Point mutations in a minibinder against a barstar domain protein

The starting design was a 70-residue minibinder that laid its second and third helices, and the loop between them, against a barstar (barnase inhibitor) domain-containing protein from Gammaproteobacteria. All structures and binding outcomes here were computed, and none was measured.

Target sequence: MTDCNDVFKFVDGPASYNTGEVFFARLDPLIASTDELLNSIYYLLWFPGYFGFNWNALEDCLSDFCWITEKKIIIVHDRLPNIPSDDLKVYLEILMDVAMDWMGHEQHVLEVIFQEKDRENIKKILIS

Starting binder: GDEEIIRRVVVEYFERFVRENGRVPEMHELFQLARQAINQIMDEGVHMLDRGLKFAQQQFLDLAEEYSNQ

Predicted starting complex, target first:
């Protein structure tokens, strides 16, 4: 199994990026439901209007990005979304899968950022 | 409240772009302005959940339409 340490980036403190040629999406730390998570990503990444607000739709859009011109796309989690653990596991698995699929791609790379303090919880959730 | 802060920051980013570039932002530029504005709004202590995000997006689109009619 791929280790999240090899795929996700973990930081200590606020993520800061040069905004030139980077599509930077920062999730609100107060997200408290799966619907809020899916809606937040939809608006932040400007998903197409046909987005179905489900996990399959999320994976499809995160694998596409044809509407985004920047090569580097960054999703930042200052806090893990406070959603049911089964949903959080699916979310994290999708992020790992799509970030790995983008590795080495010419058009885009997806970087997924979490806080160092959340590393062990993420590992626990993914194993569960 | 939060909507007034969101509108102020959105207008600031949009109008600065128009002043600096002499034209309405293209859609990919609106995406960049929206992300920058949302980050500043969050730094000012406003939580950007689905309603706030939708509101900010609509404000940018409304401004683009308004300026295109000039």
């Amino acid at each position: 199994m791929t280790d999240c340490n090899d795929v996700f980036k973990f930081v200590d403190g606020p993520a800061s990026y040069n905004t030139g040629e980077v599509f930077f999406a920062r999730l609100d730390p107060l997200i408290a439901s799966t619907d809020e998570l899916l809606n937040s990503i939809y608006y932040l990444l400007w998903f197409p209007g046909y987005f179905g607000f489900n996990w399959n739709a999320l994976e499809d859009c995160l694998s596409d990005f044809c509407w985004i011109t920047e090569k580097k796309i960054i999703i930042v989690h200052d806090r893990l979304p406070n959603i049911p653990s089964d949903d959080l596991k699916v979310y994290l698995e999708i992020l790992m899968d799509v970030a790995m699929d983008w590795m080495g791609h010419e058009q885009h790379v997806l970087e997924v950022i979490f806080q160092e303090k959340d590393r062990e919880n993420i590992k626990k959730i993914l194993i569960s | 409240g939060d909507e007034e802060i969101i509108r102020r920051v959105v207008v600031e980013y949009f109008e600065r772009f128009v002043r600096e570039n002499g034209r309405v932002p293209e859609m990919h530029e609106l995406f960049q302005l929206a992300r920058q504005a949302i980050n500043q709004i969050m730094d000012e202590g406003v939580h950007m959940l689905d309603r706030g995000l939708k509101f900010a997006q609509q404000q940018f689109l409304d401004l683009a339409e308004e300026y295109s009619n000039q």

Binder helix 2 ran along the target's strand residues F23, F24 and R26, with salt bridges from binder R35 to target E70 and from binder D43 to target R26. The binder's loop hydrogen-bonded to target D28, and helix 3 rested on the target helix carrying Y43 and L44.

The first mutant, M48→H in the binder's loop, ranked worse than the start. Methionine had hydrogen-bonded to target D28 through its backbone, and the mutant could not be placed reliably. Histidine has the same backbone, so that contact did not explain the loss.

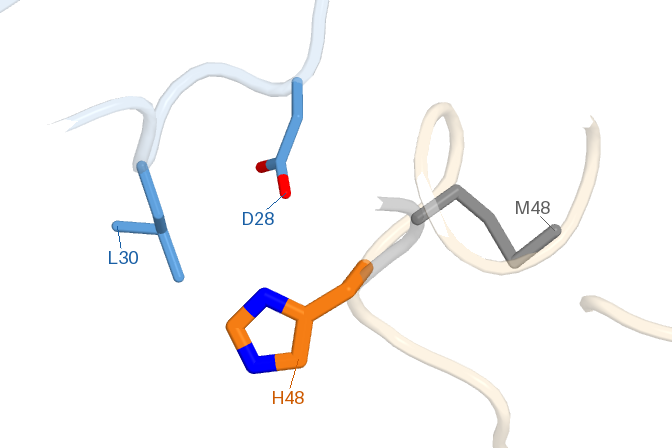
M48→H beside target D28 and L30, with the old side chain in gray, the new one in orange and target residues in blue. Only one of the repeated predictions is pictured each time, with dashes for its possible hydrogen bonds; only those that persist from model to model count as bonds in the text.

With R35→H in helix 2, computed binding went down. Arginine had lain against target F23 and F24 while pairing with E70. The mutant's pose was uncertain, but a shorter, mostly neutral histidine probably could not keep that salt bridge.

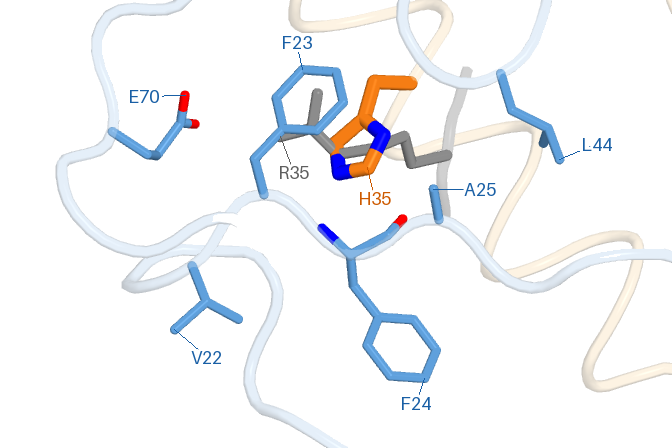
R35→H among target F23, F24, L44 and E70.

M42→R, further along helix 2, was a predicted loss. Methionine had rested on target R26 and D28, and no dependable pose emerged for arginine. A positive charge so near target R26 may have been unfavorable.

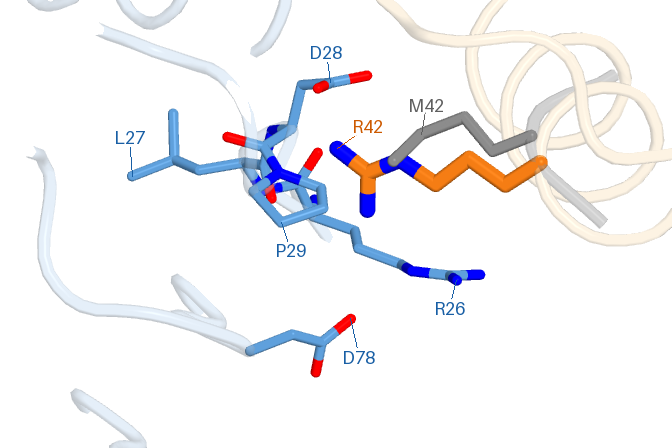
M42→R laid onto the earlier pose, near target R26, L27 and D28.

R35→L ranked worse than the start, with no trustworthy placement on the target. Leucine cannot form a salt bridge to target E70, and in this starting interface its nonpolar surface apparently did not compensate.

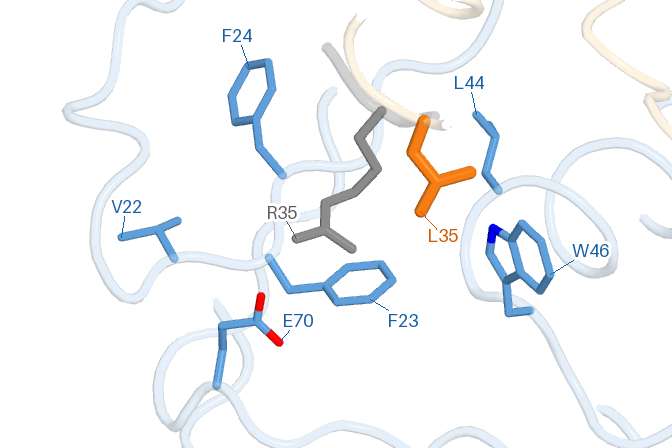
R35→L overlaid on the earlier pose, with target F23, F24 and E70.

M27→F in helix 2 was expected to reduce affinity. Methionine had only grazed target W46, and the mutant's binding mode was unresolved, so the contacts offered no clear reason.

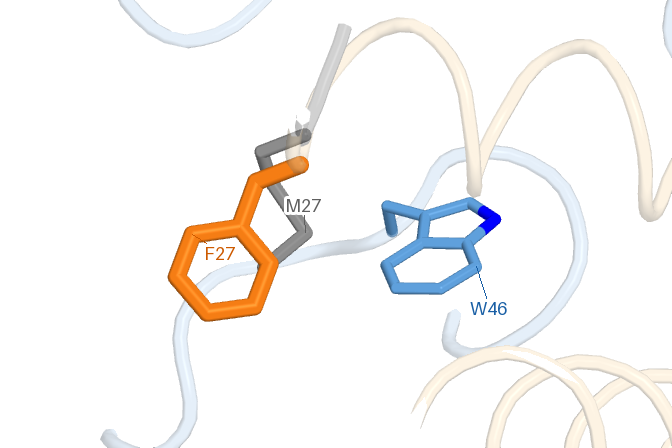
M27→F placed on the earlier pose, next to target W46.

Computed binding also fell for N39→D in binder helix 2. Asparagine had leaned on target F24. There was no reliable structure for the mutant, but aspartate has nearly the same shape, which suggested a cost for putting charge against that ring.

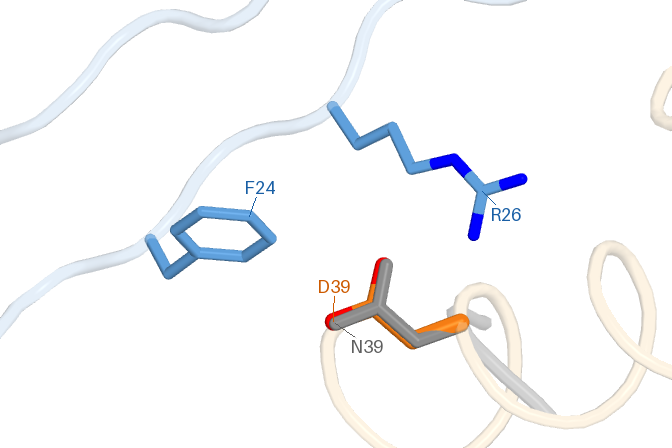
Binder N39→D laid onto the earlier pose, by target F24 and R26.

R35→M gave a predicted loss and an uncertain pose. Methionine keeps much of arginine's length without its charge, so this result, like those for histidine and leucine, suggested that the starting design relied on the pairing with target E70.

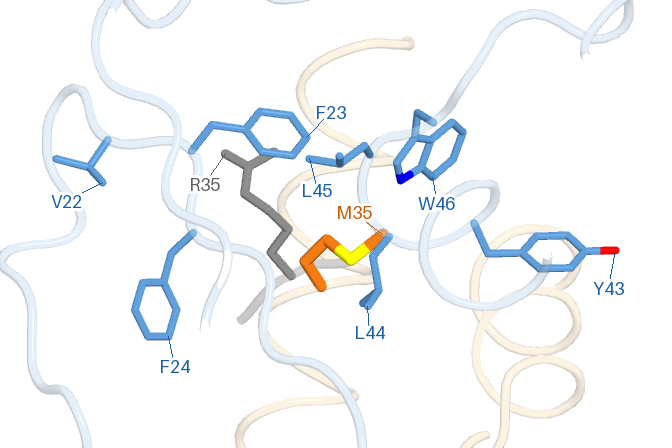
R35→M overlaid on the earlier pose, among target F23, F24, L44 and W46.

In the loop, H47→A ranked worse. Histidine had hydrogen-bonded to target D28 and touched both D28 and L30. The mutant could not be positioned with confidence, but a methyl group would presumably give up most of this.

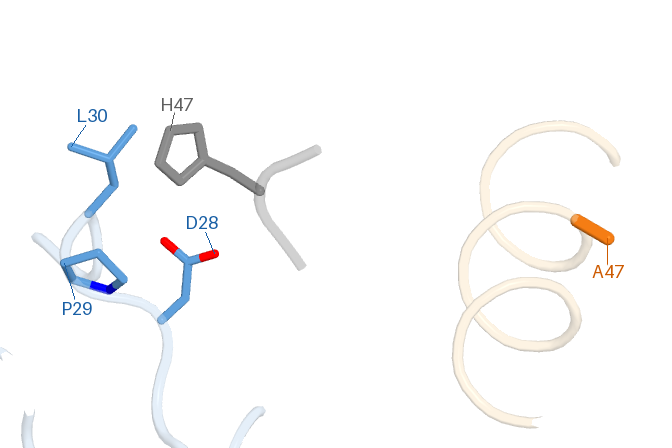
H47→A placed on the earlier pose, near target D28, P29 and L30.

K54→L in helix 3 was expected to reduce affinity, leaving the start as the best design so far. Lysine had lain against target Y43. Branched leucine may have followed that ring less well, though no firm pose was available to check.

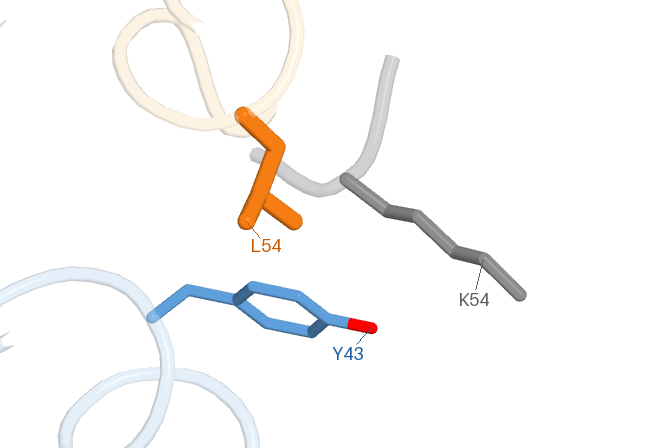
K54→L beside target Y43.

A34→F in helix 2 produced a large predicted gain. Alanine had scarcely reached target W46, whereas phenylalanine packed against Y43, L44 and W46. Binder M27 also settled onto target W46 and binder F31 reached target L45 and I68, while binder I38 lost its packing on target L44. The ring probably filled a hydrophobic space that alanine had left open. This mutant became the best design so far, and F34 was carried forward.

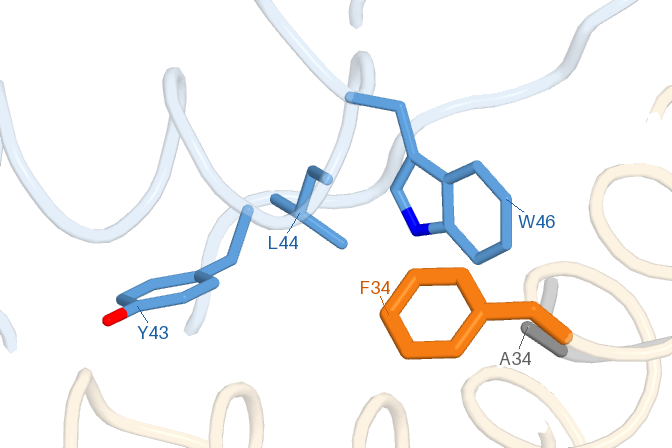
A34→F with target Y43, L44 and W46.

On that background, L53→F in helix 3 ranked far worse. Leucine had fitted against target S40, Y43 and L44, and the mutant had no convincing pose. With binder F34 already on two of those residues, another ring may have crowded the site.

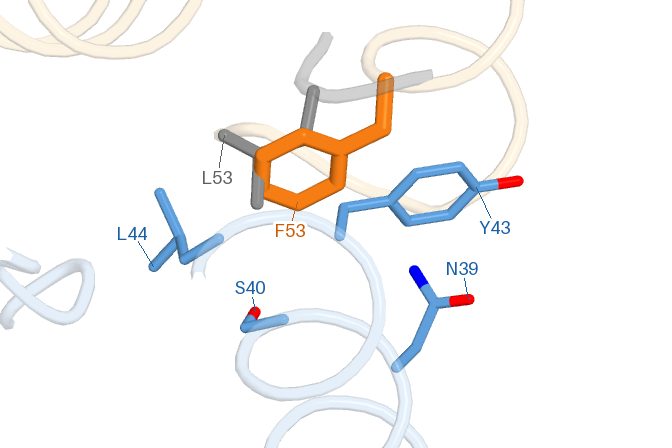
L53→F near target N39, S40, Y43 and L44.

H47→S lowered computed binding relative to the best design so far. Serine kept a hydrogen bond to target D28 but lost the packing on D28 and L30, suggesting that the bond alone could not stand in for histidine.

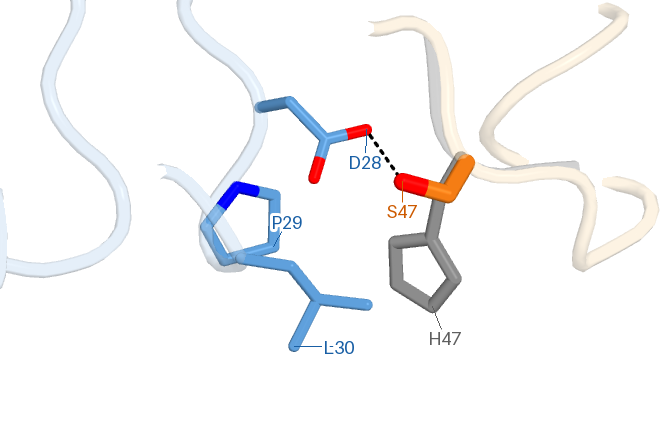
H47→S beside target D28, P29 and L30.

For H47→N the predicted loss was large. Asparagine kept both the hydrogen bond to target D28 and the packing on D28 and L30, so the local contacts did not explain it. Binder F34 did lose contact with target L44, perhaps reflecting a shift in how the binder sat.

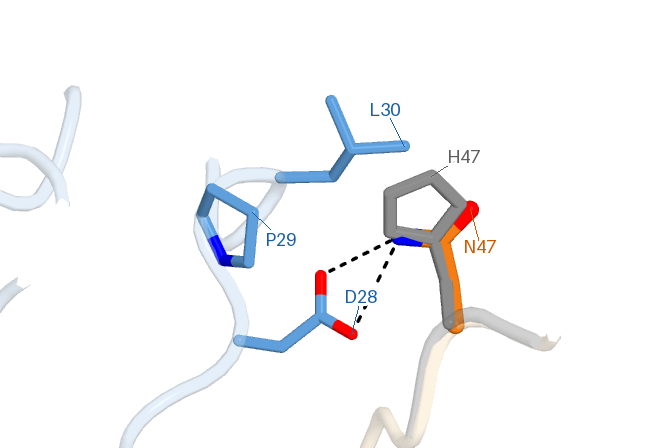
H47→N with target D28, P29 and L30.

R35→L, now made alongside F34, ranked better. Here arginine had hydrogen-bonded to the backbone of target T19 and V22, packed on F23 and F24, and paired with E70. Leucine traded the polar contacts for packing on target F23, A25 and L44, and binder L61 gained contact with target W46. The same mutation had ranked worse with A34, so its effect depended on its neighbor. Possibly F34 anchored the helix well enough that extending the hydrophobic patch outweighed the salt bridge. L35 was kept in the best design so far.

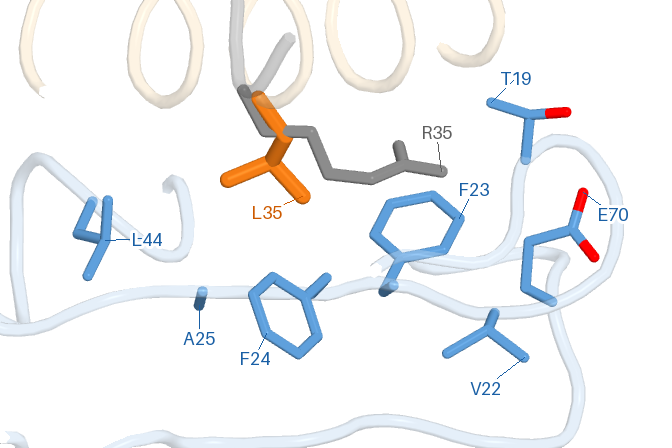
R35→L among target T19, V22, F23, A25, L44 and E70.

D50→V in helix 3 sent computed binding sharply down. Aspartate had sat close to the like charge of target E36, but it also touched target N39 and made a backbone hydrogen bond to target S40. Valine yielded no credible pose. Aspartate often stabilizes the beginning of a helix, and losing that may have outweighed any relief from repulsion.

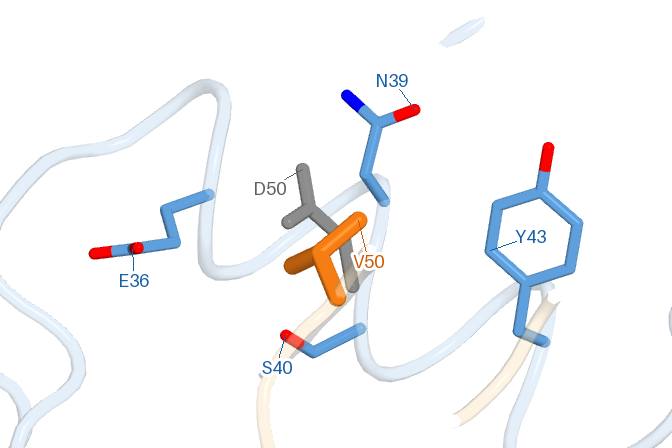
D50→V laid onto the earlier pose, near target E36, N39, S40 and Y43.

F31→K in helix 2 was expected to enhance affinity. Phenylalanine had contacted target F23, L45, W46, W67 and I68. Lysine stayed on W46 and hydrogen-bonded to the backbone of W67, while binder Q57 gained a bond to the backbone of target Y43. Binder L30 lost its packing on target W46, as did binder L35 on target A25 and L44. The new hydrogen bonds may have helped offset those losses. K31 joined F34 and L35 in the best design so far.

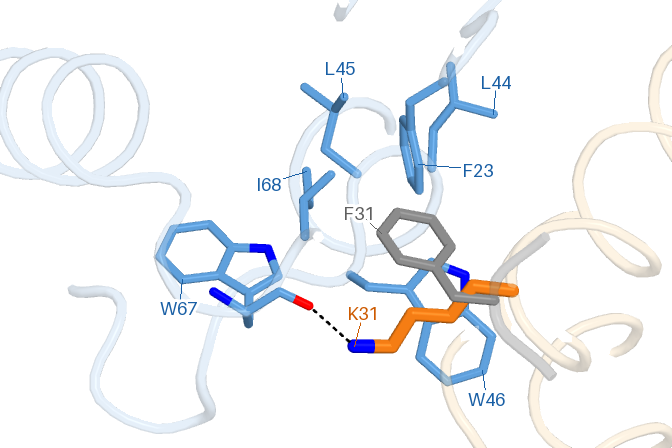
F31→K with target F23, L45, W46, W67 and I68.

I38→V in helix 2 left computed binding essentially unchanged and was not kept. Both side chains only brushed target L44, so removing one carbon probably mattered little.

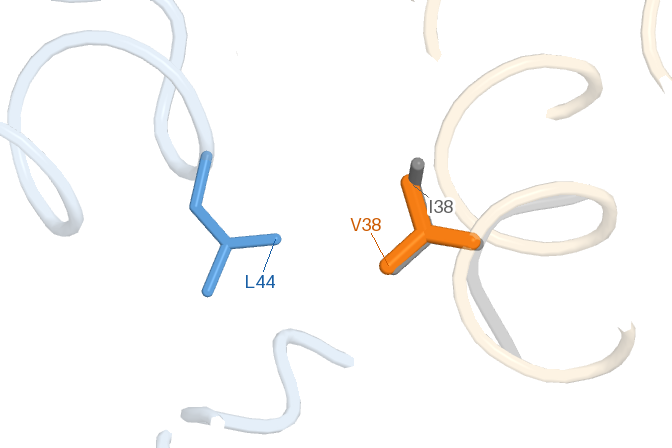
I38→V next to target L44.

K31→Q ranked about level with the best design so far. Glutamine lost the bond to the backbone of target W67 but packed on F23 and W46. Added contacts from binder M27 to target W46 and from binder F34 to target Y43 may have balanced the exchange. Lysine stayed.

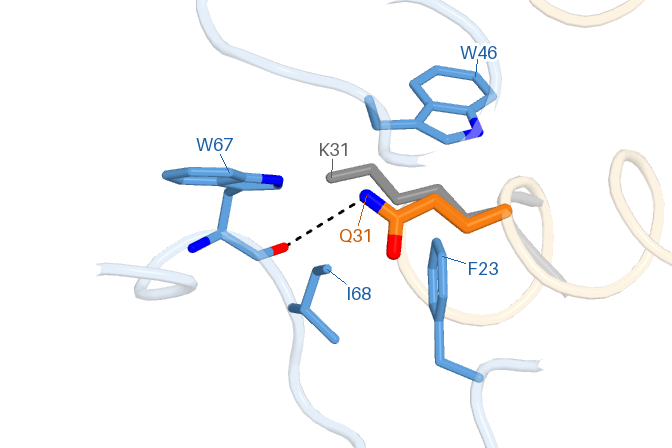
K31→Q near target F23, W46, W67 and I68.

K31→Y brought neither a predicted gain nor a loss, and was not carried forward. Tyrosine lay against target W46 and W67 without lysine's hydrogen bond, while binder L30, L35 and D50 picked up target W46, A25 and Y43, respectively. Since lysine, glutamine and tyrosine ranked alike, their advantage over phenylalanine may have come from having a polar tip, with no particular charge or bond required.

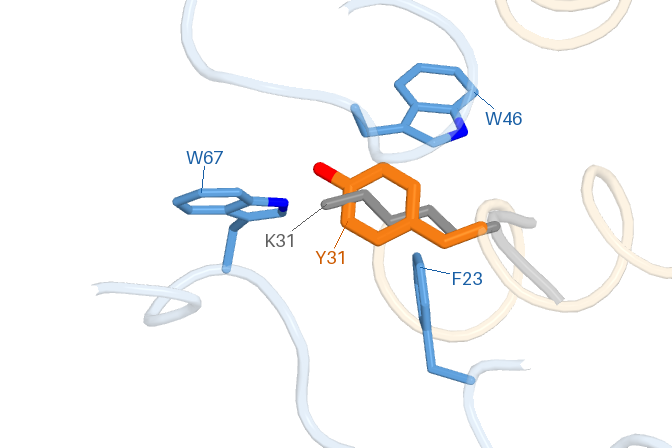
K31→Y beside target F23, W46 and W67.

The best design overall carried F31→K, A34→F and R35→L. It ranked far better than the start, and its interface was predicted with confidence.

Final binder: GDEEIIRRVVVEYFERFVRENGRVPEMHELKQLFLQAINQIMDEGVHMLDRGLKFAQQQFLDLAEEYSNQ

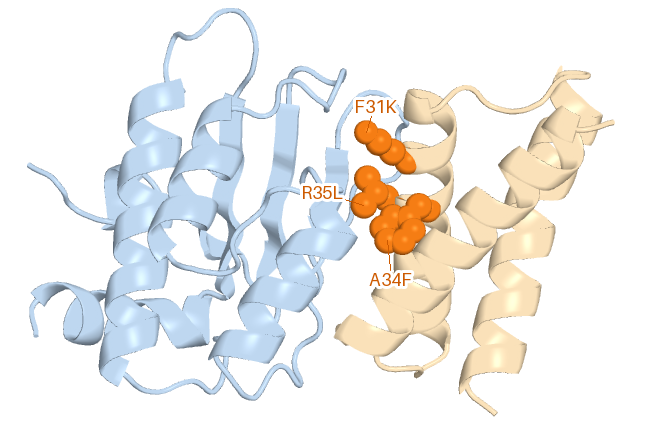
The final complex, with the target in pale blue, the binder in pale orange and the side chains changed from the start as orange spheres.

For this target, the predictions favored an aromatic ring at binder position 34, against target L44 and W46. With that ring present they preferred leucine at 35, on target F23 and F24, whereas without it arginine beat every replacement tried. Position 31 suited a side chain that could lie on target W46 and end in a polar group, and position 38 accepted isoleucine or valine.

The predictions also favored keeping binder H47 on target D28 and L30, and binder D50, L53 and K54 along the target helix, together with binder M27, N39, M42 and M48. Binder Q32, D43 and Q57 supplied polar contacts to target E70, R26 and the Y43 backbone, though they were never varied. The mutations most clearly to avoid were phenylalanine at 53, valine at 50 and asparagine at 47, and new charges from aspartate at 39 or arginine at 42 were disfavored too.